# Antibody Fv design review: a bacterial DUF2630 family protein

The binder covers a surface of this bacterial DUF2630 family protein made up of two helical stretches and the short loop between them. Acidic and basic side chains lie close together across the site.

Target sequence: MRFADDATIEAYREAWSAWQKQLDHLHRVFLDGEPIRPDQLKGLLGREARAKERWEAARRKLLGLDSPLAEPGGKPAEGGNPFK

Starting Fv: VH: QVQLVQSGAEVKKPGASVKVSCKAFGYTFTDHVTHWVRQAPGQGLEWVGWINGGRGTTRYAQKFQGRVTMTRDTSISTAYMELSRLRSDDTAVYYCARYSTTESEAIDSWGQGTMVTVSS VL: DIQMTQSPSSVSASVGDRVTIACQASQYIDDSVNWYQQRPGKAPQLLIYAASNLHSGVPSRFSGSGSGTDFTLTINSLQPEDFATYYCQQDFDTPWTFGGGTKLEIK

Folding the sequences together gives this model.
Amino acid sequence: MRFADDATIEAYREAWSAWQKQLDHLHRVFLDGEPIRPDQLKGLLGREARAKERWEAARRKLLGLDSPLAEPGGKPAEGGNPFK
Amino acid sequence: QVQLVQSGAEVKKPGASVKVSCKAFGYTFTDHVTHWVRQAPGQGLEWVGWINGGRGTTRYAQKFQGRVTMTRDTSISTAYMELSRLRSDDTAVYYCARYSTTESEAIDSWGQGTMVTVSS
Amino acid sequence: DIQMTQSPSSVSASVGDRVTIACQASQYIDDSVNWYQQRPGKAPQLLIYAASNLHSGVPSRFSGSGSGTDFTLTINSLQPEDFATYYCQQDFDTPWTFGGGTKLEIK
Repeated sequence: MRFADDATIEAYREAWSAWQKQLDHLHRVFLDGEPIRPDQLKGLLGREARAKERWEAARRKLLGLDSPLAEPGGKPAEGGNPFK
Repeated sequence: QVQLVQSGAEVKKPGASVKVSCKAFGYTFTDHVTHWVRQAPGQGLEWVGWINGGRGTTRYAQKFQGRVTMTRDTSISTAYMELSRLRSDDTAVYYCARYSTTESEAIDSWGQGTMVTVSS
Repeated sequence: DIQMTQSPSSVSASVGDRVTIACQASQYIDDSVNWYQQRPGKAPQLLIYAASNLHSGVPSRFSGSGSGTDFTLTINSLQPEDFATYYCQQDFDTPWTFGGGTKLEIK
């Protein structure tokens, strides 16, 4: 039983994996003392933040949180789509 | 004035372990990360991993995970790399090297190297 | 892992020549490239860090350039002591990786 199509599932898996990679790097630097050039630090923080945002978007799509309200014909109800 | 002095050459049989030492001079060992890099005869450079001198935390290249252990003794400013279950393709010169966080922000000082020969 | 592809693998040149060595990363790595010189029987030595910054004590005939994925090391007016193998290395993310090396020989 599936709630989303295969493309949506794969996009979620990719976004999760990408975010976990950046988060691991951030933890190694801040928690474990892995070296980083000071001028690369903003880039690391930015990459982690953007990957998290992409994961959050993929999660909303997977769970149907940004889909039109369900009704026959697939029409969104007025005021029912926060994306508008 | 920065100097890294390594232990002497080792000859080992397959299946044995080797522990190489690297003593730091001319800088505060615990403020720096020490890297280990190896070079097989006639070949290029290969990163093995690093140890944080102060925290003692480590990270290893995946191919060495499970066979390498890096430790340090802060009282004598010395890093150690132990490689277990040796095989003939572990024959190489093993270098320790300091990562600088101030002037160069790169590996800027290398030990003299320790030849480890693995032969039957 | 970030792969560093270095070319050429060897080069033959004369004293006074200009030599250029290329290094390409398998992904965008900003300017996170270092260059090392290794003379026969010796440990490597840092030449260039952050793609273009000359390490202290390195002669000005050495220079580095590039950003993103494509990087070069240039030696102007080659000297006899420059016979060595040269390695690029990325420090953008672990595992830190080296190029395969470029052996510089005199003609």

All structures and binding effects here are computed rather than measured, and they may be mistaken. Numbering runs sequentially along each chain, without an antibody scheme. Binder residues carry a VH or VL label, and unlabelled residues belong to the target. Each trial is built on the baseline, meaning the best design so far, and compared with it.

## 1. VH E105Y

VH Glu105 sits in CDR-H3. Its contacts are unknown, because the starting Fv cannot be placed reliably on the target. In the prediction, E105Y seems to help binding greatly, and it enters the baseline. The complex now has a defined arrangement, with VH Tyr105 lying against Arg37 and Pro38. An aromatic face probably suits the flat end of arginine and the proline ring.

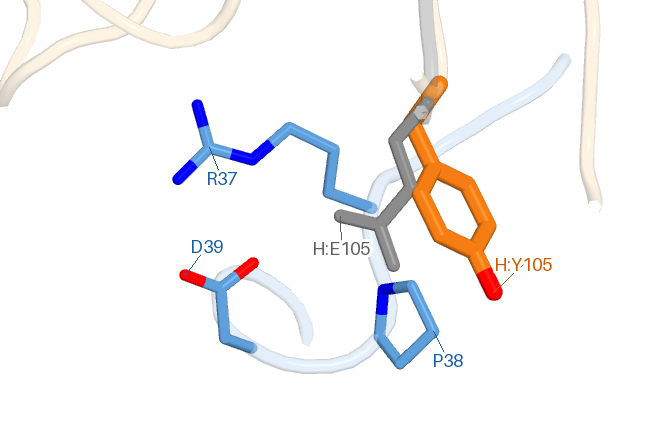
VH E105Y beside target Arg37, Pro38 and Asp39, with the old side chain gray, the new one orange and target residues blue. Each close-up shows one of several predicted models, with close polar atoms joined by dashes; the description keeps to bonds found in a majority of the models.

## 2. VL F92E

VL Phe92, in CDR-L3, rests against Arg47. The F92E variant is predicted to be neither stronger nor weaker than the baseline, which stays. VL Glu92 forms a salt bridge with Arg47, and VL Asp91 gains bonds to Arg37 and Gln40, while VH Arg59 loses its salt bridge to Asp24. The gains and losses may roughly cancel.

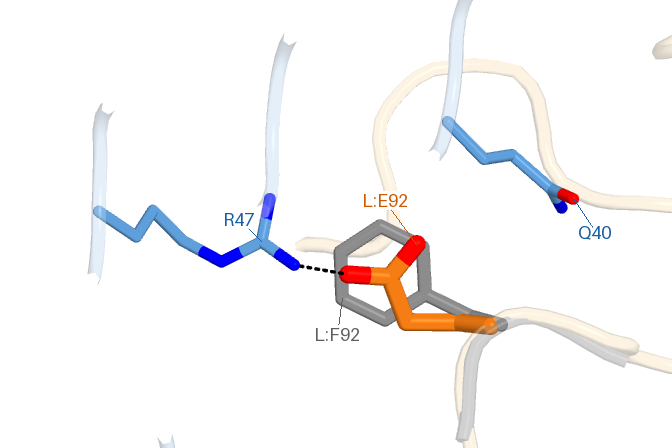
VL F92E with target Gln40 and Arg47.

## 3. VH V33I

VH Val33, in CDR-H1, meets Pro35 in the target loop. Modelling V33I suggests poorer binding, so valine is kept. Isoleucine touches the same proline, and the contacts do not explain the drop, though room for an extra carbon may be limited.

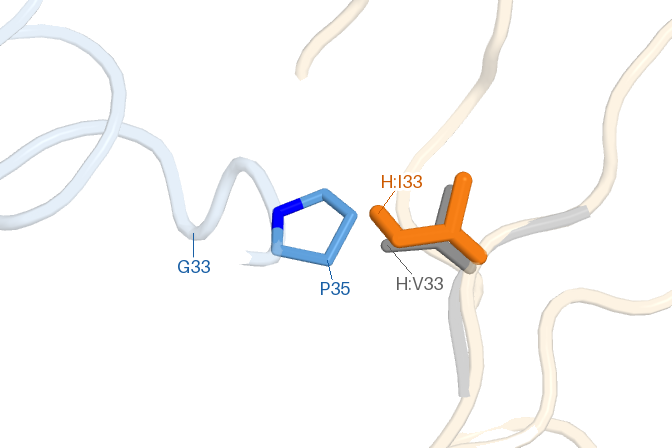
VH V33I with target Gly33 and Pro35.

## 4. VH V33M/T57H

VH Val33 contacts Pro35, while VH Thr57 in CDR-H2 lies against Asp32 and hydrogen-bonds to its backbone. As computed, V33M/T57H seems to hurt binding and is dropped. Both replacements keep those contacts, but their neighbours suffer: VH Trp50 and VH Asn52 lose hydrogen bonds to Glu34 and the Gly33 backbone, and VH Arg55 leaves Asp32. The added bulk may displace CDR-H2.

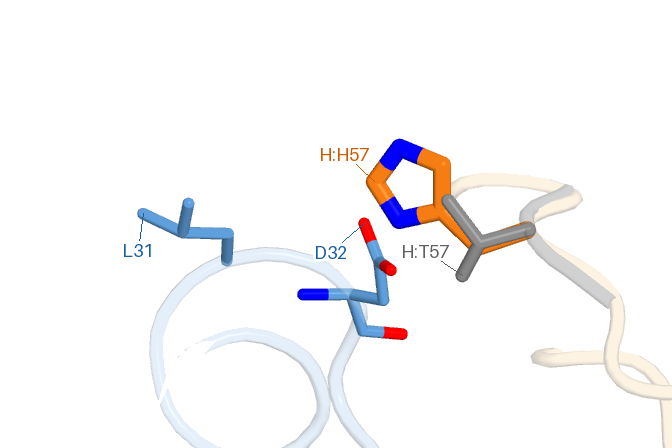
VH T57H with target Leu31 and Asp32.

## 5. VH N52S/Y105L and VL I29R/D93N

VH Asn52 hydrogen-bonds to the Gly33 backbone, and VH Tyr105 covers Arg37 and Pro38. VL Asp93 bonds with His25 and Arg28 and sits near Glu34, whereas VL Ile29 in CDR-L1 has no lasting contact. With all four mutated, the variant is predicted to be a far weaker binder and is set aside. It has no dependable placement on the target. Disturbing three contact points at once is a plausible cause, but their shares cannot be separated.

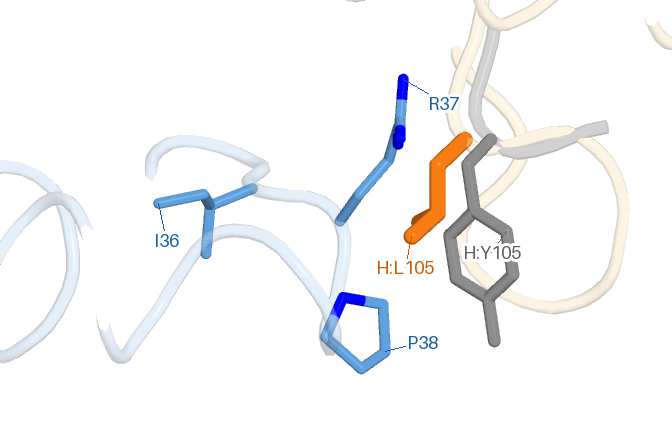
VH Y105L with target Ile36, Arg37 and Pro38, the variant overlaid on the baseline pose.

## 6. VH R59E and VL D30S

VH Arg59, in CDR-H2, pairs with Asp24 but lies against the like-charged Arg28. VL Asp30, in CDR-L1, grazes Gln40 and Arg47. Modelling the two mutations suggests essentially unchanged binding, and the baseline stands.

VH Glu59 forms a salt bridge with Arg28 but sits near Glu34, apparently trading one repulsion for another. VL Ser30 only brushes Gln40, whose hydrogen bond passes from VL Ser32 to VL Asp31, and VH Trp50 loses its bond to Glu34.

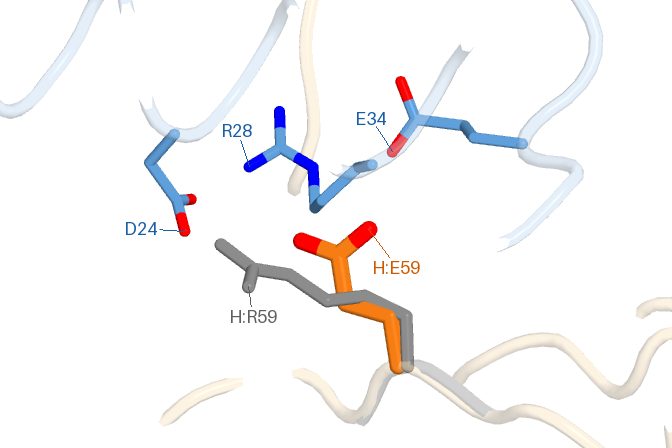
VH R59E with target Asp24, Arg28 and Glu34.

## 7. VH R55L/T101Q

VH Arg55, in CDR-H2, hydrogen-bonds to the Leu31 backbone and lies along Asp32 and Gly33. VH Thr101, in CDR-H3, makes no consistent contact. R55L/T101Q seems to help predicted binding, and both mutations join the baseline. VH Leu55 retains only the Asp32 contact, and VH Gln101 just reaches Pro35. These contacts do not readily explain the gain, and neither mutation can be credited alone.

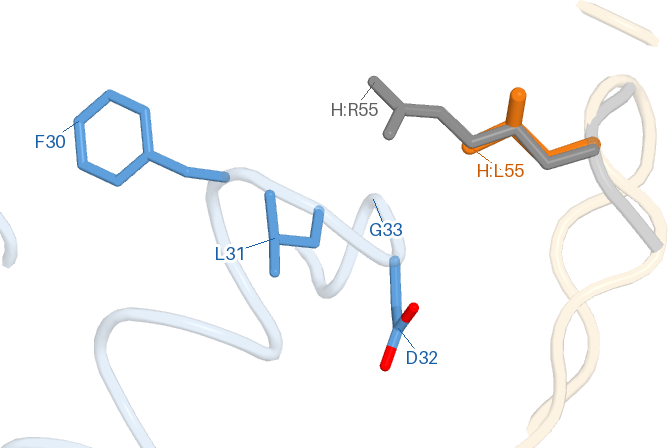
VH R55L with target Phe30, Leu31, Asp32 and Gly33.

## 8. VH W50L

VH Trp50, in CDR-H2, spans Asp32 and Glu34 and hydrogen-bonds to the latter. Built from the new baseline, W50L is expected to be the weaker binder, so tryptophan stays. Leucine touches only Glu34, and VL Asp93 loses its hydrogen bond to His25. The position probably benefits from the broad indole ring and its NH donor, both of which leucine lacks.

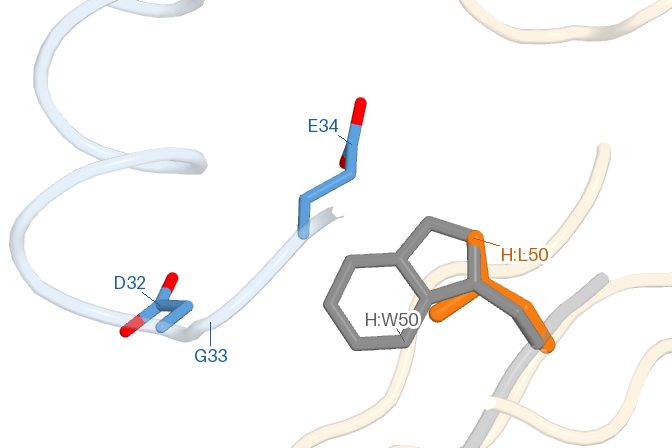
VH W50L with target Asp32, Gly33 and Glu34.

## 9. VH L55E and VL T94E

VH Leu55 sits against Asp32, and VL Thr94 in CDR-L3 hydrogen-bonds to Arg28. Computation suggests much poorer binding with glutamate at both positions, and neither is kept. No trustworthy complex emerges. Repulsion is a reasonable guess, since one new carboxylate would lie near Asp32 and the other near Glu34.

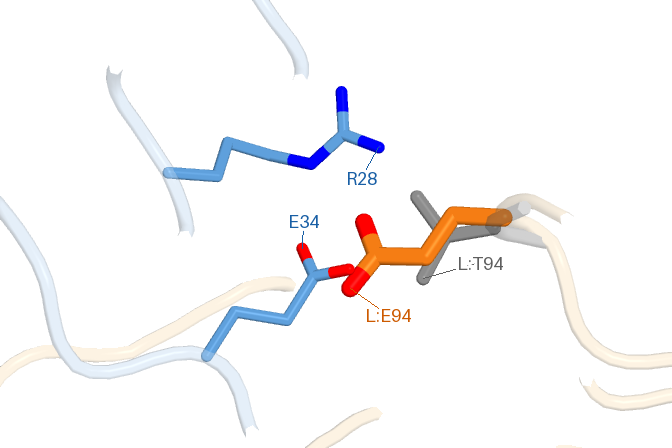
VL T94E with target Arg28 and Glu34.

## 10. VL D31W/D91H

VL Asp31 in CDR-L1 and VL Asp91 in CDR-L3 both form salt bridges with Arg37. The first also lies near Asp39, and the second hydrogen-bonds to Gln40. In the model, D31W/D91H seems to hurt binding severely and is discarded.

VL Trp31 only skims Arg37 and Asp39, while VL His91 hydrogen-bonds to Arg37 and holds Gln40 through a backbone bond alone. New contacts elsewhere, including a salt bridge from VL Asp30 to Arg37, apparently cannot make up for the two lost carboxylates.

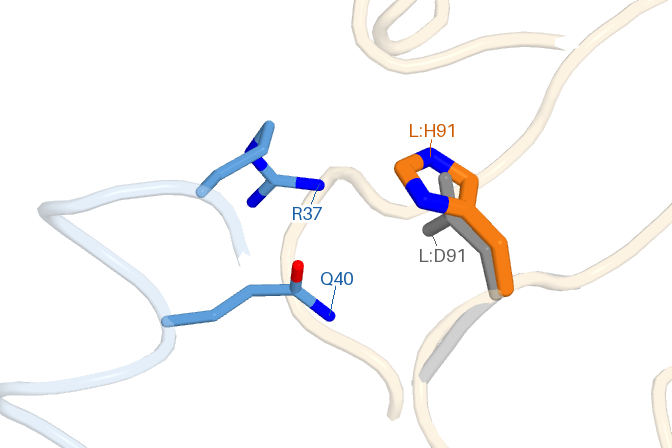
VL D91H with target Arg37 and Gln40.

## 11. VH W50R/T57R/Y105N and VL A50I

VH Trp50 and VH Thr57 together hold Asp32 and Glu34, VH Tyr105 covers Arg37 and Pro38, and VL Ala50 in CDR-L2 lightly touches Arg37. The variant replacing all four is computed to be far weaker than the baseline, which is retained. Its position on the target is uncertain. Arginines might appear to suit the acidic residues, but any attraction is probably outweighed by crowding or the loss of two aromatic rings.

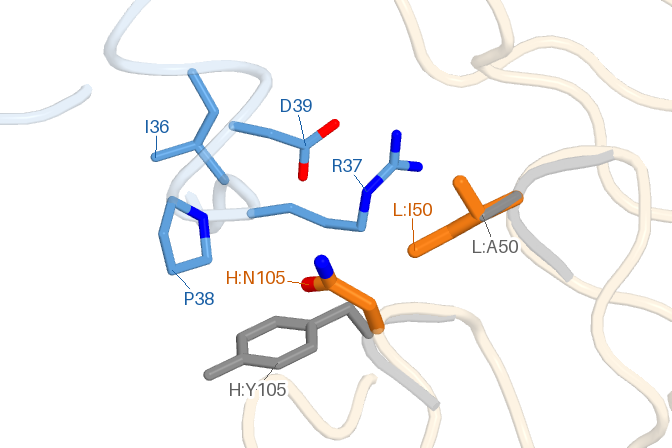
VH Y105N and VL A50I with target Ile36, Arg37, Pro38 and Asp39, the variant overlaid on the baseline pose.

## 12. VH G53P/S100D/Q101Y and VL D31N

VH Gly53 in CDR-H2 and VH Ser100 in CDR-H3 have no regular target partner, and VH Gln101 grazes Pro35. VL Asp31 pairs with Arg37, close to the like-charged Asp39. Modelling the four mutations suggests better binding, and all are carried forward.

VH Tyr101 and VH Trp50 now rest on Pro35, and VL Asn31 hydrogen-bonds to Arg37 without repelling Asp39. VH Pro53 and VH Asp100 make no stable contact, and VL Thr94 loses its bond to Arg28. Fuller packing, charge relief and loop shape could each contribute.

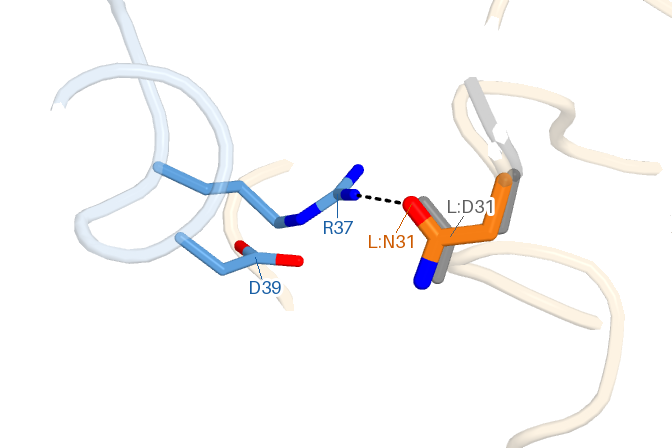
VL D31N with target Arg37 and Asp39.

## 13. VH V33A/Y101S

VH Val33 and VH Tyr101 both lie against Pro35. V33A/Y101S seems to matter little for predicted binding, so the baseline is unchanged. VH Ala33 still meets Pro35, but VH Ser101 does not. VL Trp96 also leaves the proline, and VH Arg59 loses a salt bridge to Glu34. The contacts do not explain this tolerance; some may be dispensable, or one mutation may offset the other.

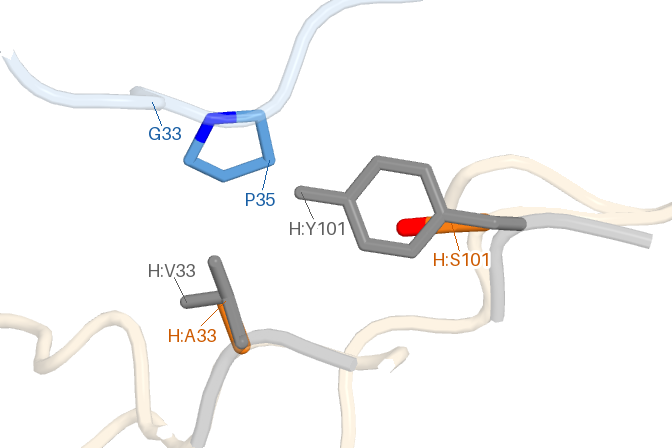
VH V33A/Y101S with target Gly33 and Pro35.

## 14. VH Y101I and VL S32L/D93N/T94R

VH Tyr101 contacts Pro35, and VL Ser32 in CDR-L1 hydrogen-bonds to Gln40. VL Asp93 touches His25 and pairs with Arg28, while VL Thr94 brushes Arg28 and Glu34. The variant is predicted to be much the weaker binder and goes no further.

VH Ile101 keeps the proline contact, but VL Leu32 meets Gln40 without a hydrogen bond, and VL Asn93 only grazes Lys21 and Arg28. VL Arg94 pairs with Glu34 in place of VH Arg59, yet sits near Arg28. Replacing attraction to Arg28 with repulsion is probably part of the cost.

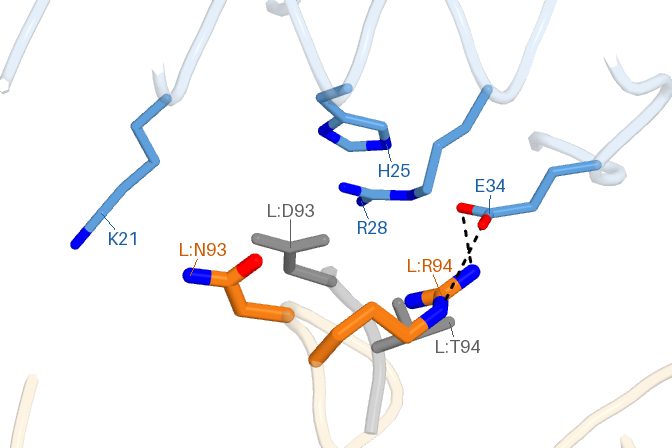
VL D93N/T94R with target Lys21, His25, Arg28 and Glu34.

## 15. VH N52L and VL S32W

VH Asn52 hydrogen-bonds to the Gly33 backbone, and VL Ser32 to Gln40. Computing the effect of both mutations suggests far poorer binding, so the baseline holds. The model finds no reliable arrangement for the complex. The leucine side chain cannot hydrogen-bond and tryptophan may be too large beside Gln40, so either or both could be responsible.

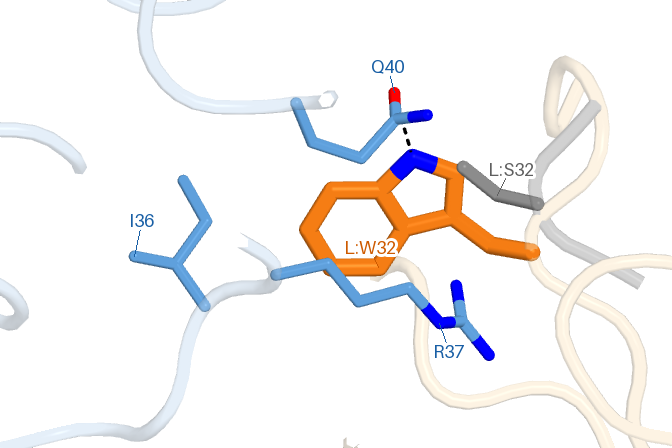
VL S32W with target Ile36, Arg37 and Gln40.

## 16. VH V33I/L55R/Y101G and VL S32D

VH Val33 and VH Tyr101 contact Pro35, VH Leu55 contacts Asp32, and VL Ser32 bonds to Gln40. This set of mutations seems to hurt modelled binding and is not adopted.

VH Ile33 stays on Pro35, VH Gly101 loses it, and VH Arg55 regains Leu31 and Gly33. VL Asp32 bonds to Arg37 and Gln40 but approaches Asp39, and VL Asp30 pairs with Arg47. The decline despite new salt bridges may partly reflect VH V33I, which is unfavorable alone in trial 3.

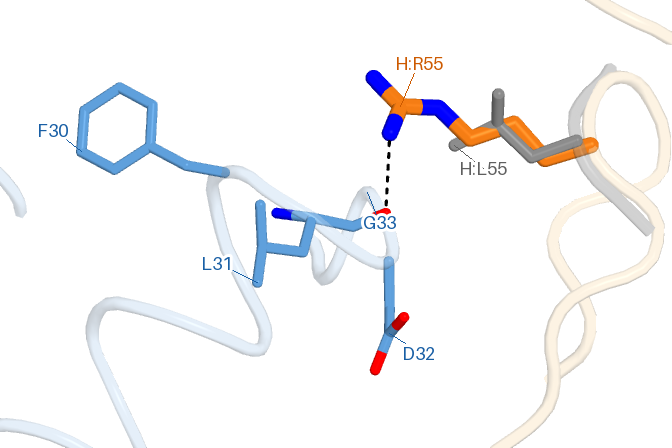
VH L55R with target Phe30, Leu31, Asp32 and Gly33.

## The best design and what the target wants

The trial 12 variant ranks highest in the series, with far better predicted binding than the start and a confidently modelled interface. It carries VH G53P/R55L/S100D/T101Y/E105Y and VL D31N.

Final Fv: VH: QVQLVQSGAEVKKPGASVKVSCKAFGYTFTDHVTHWVRQAPGQGLEWVGWINPGLGTTRYAQKFQGRVTMTRDTSISTAYMELSRLRSDDTAVYYCARYDYTESYAIDSWGQGTMVTVSS VL: DIQMTQSPSSVSASVGDRVTIACQASQYIDNSVNWYQQRPGKAPQLLIYAASNLHSGVPSRFSGSGSGTDFTLTINSLQPEDFATYYCQQDFDTPWTFGGGTKLEIK

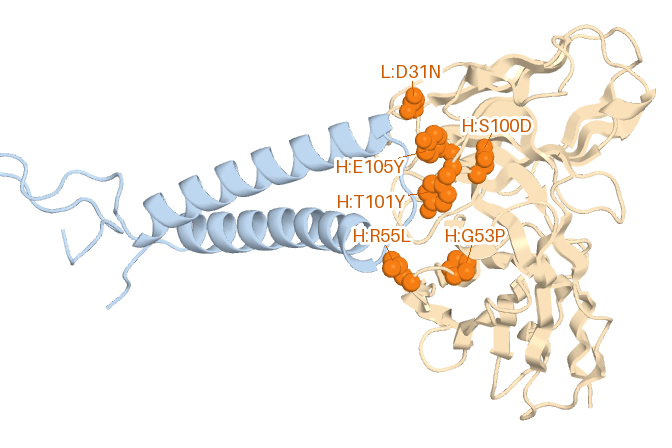
The whole final complex, with the target pale blue, the binder pale orange and side chains that differ from the start as orange spheres.

The predictions favor aromatic cover over the target loop and its edges. The clearest evidence is for tyrosine at VH 105, against Arg37 and Pro38, and tryptophan at VH 50, across Asp32, Glu34 and Pro35. Pro35 is also surrounded by VH Val33, VH Tyr99, VH Tyr101 and VL Trp96. Within that group, VH 33 appears best kept no larger than valine, while the ring at VH 101 may be optional.

Around this core, the favored designs keep compact polar side chains. VH Asn52 and VH Thr57 bond to the target backbone, VL Asn31 to Arg37 and VL Ser32 to Gln40, while VL Asp91 and VL Asp93 supply carboxylates for Arg37 and Arg28. Support for these, and for leucine at VH 55, comes from combined mutations and is less certain. VL 92 accepts either phenylalanine or glutamate beside Arg47.

The predictions argue against variants that remove the main aromatic rings, neutralize the CDR-L3 aspartates, add bulk at VL 32 or put either charge at VL 94. Because opposite charges lie side by side on this target, a new salt bridge often brings a repulsion with it and is not enough to expect stronger binding.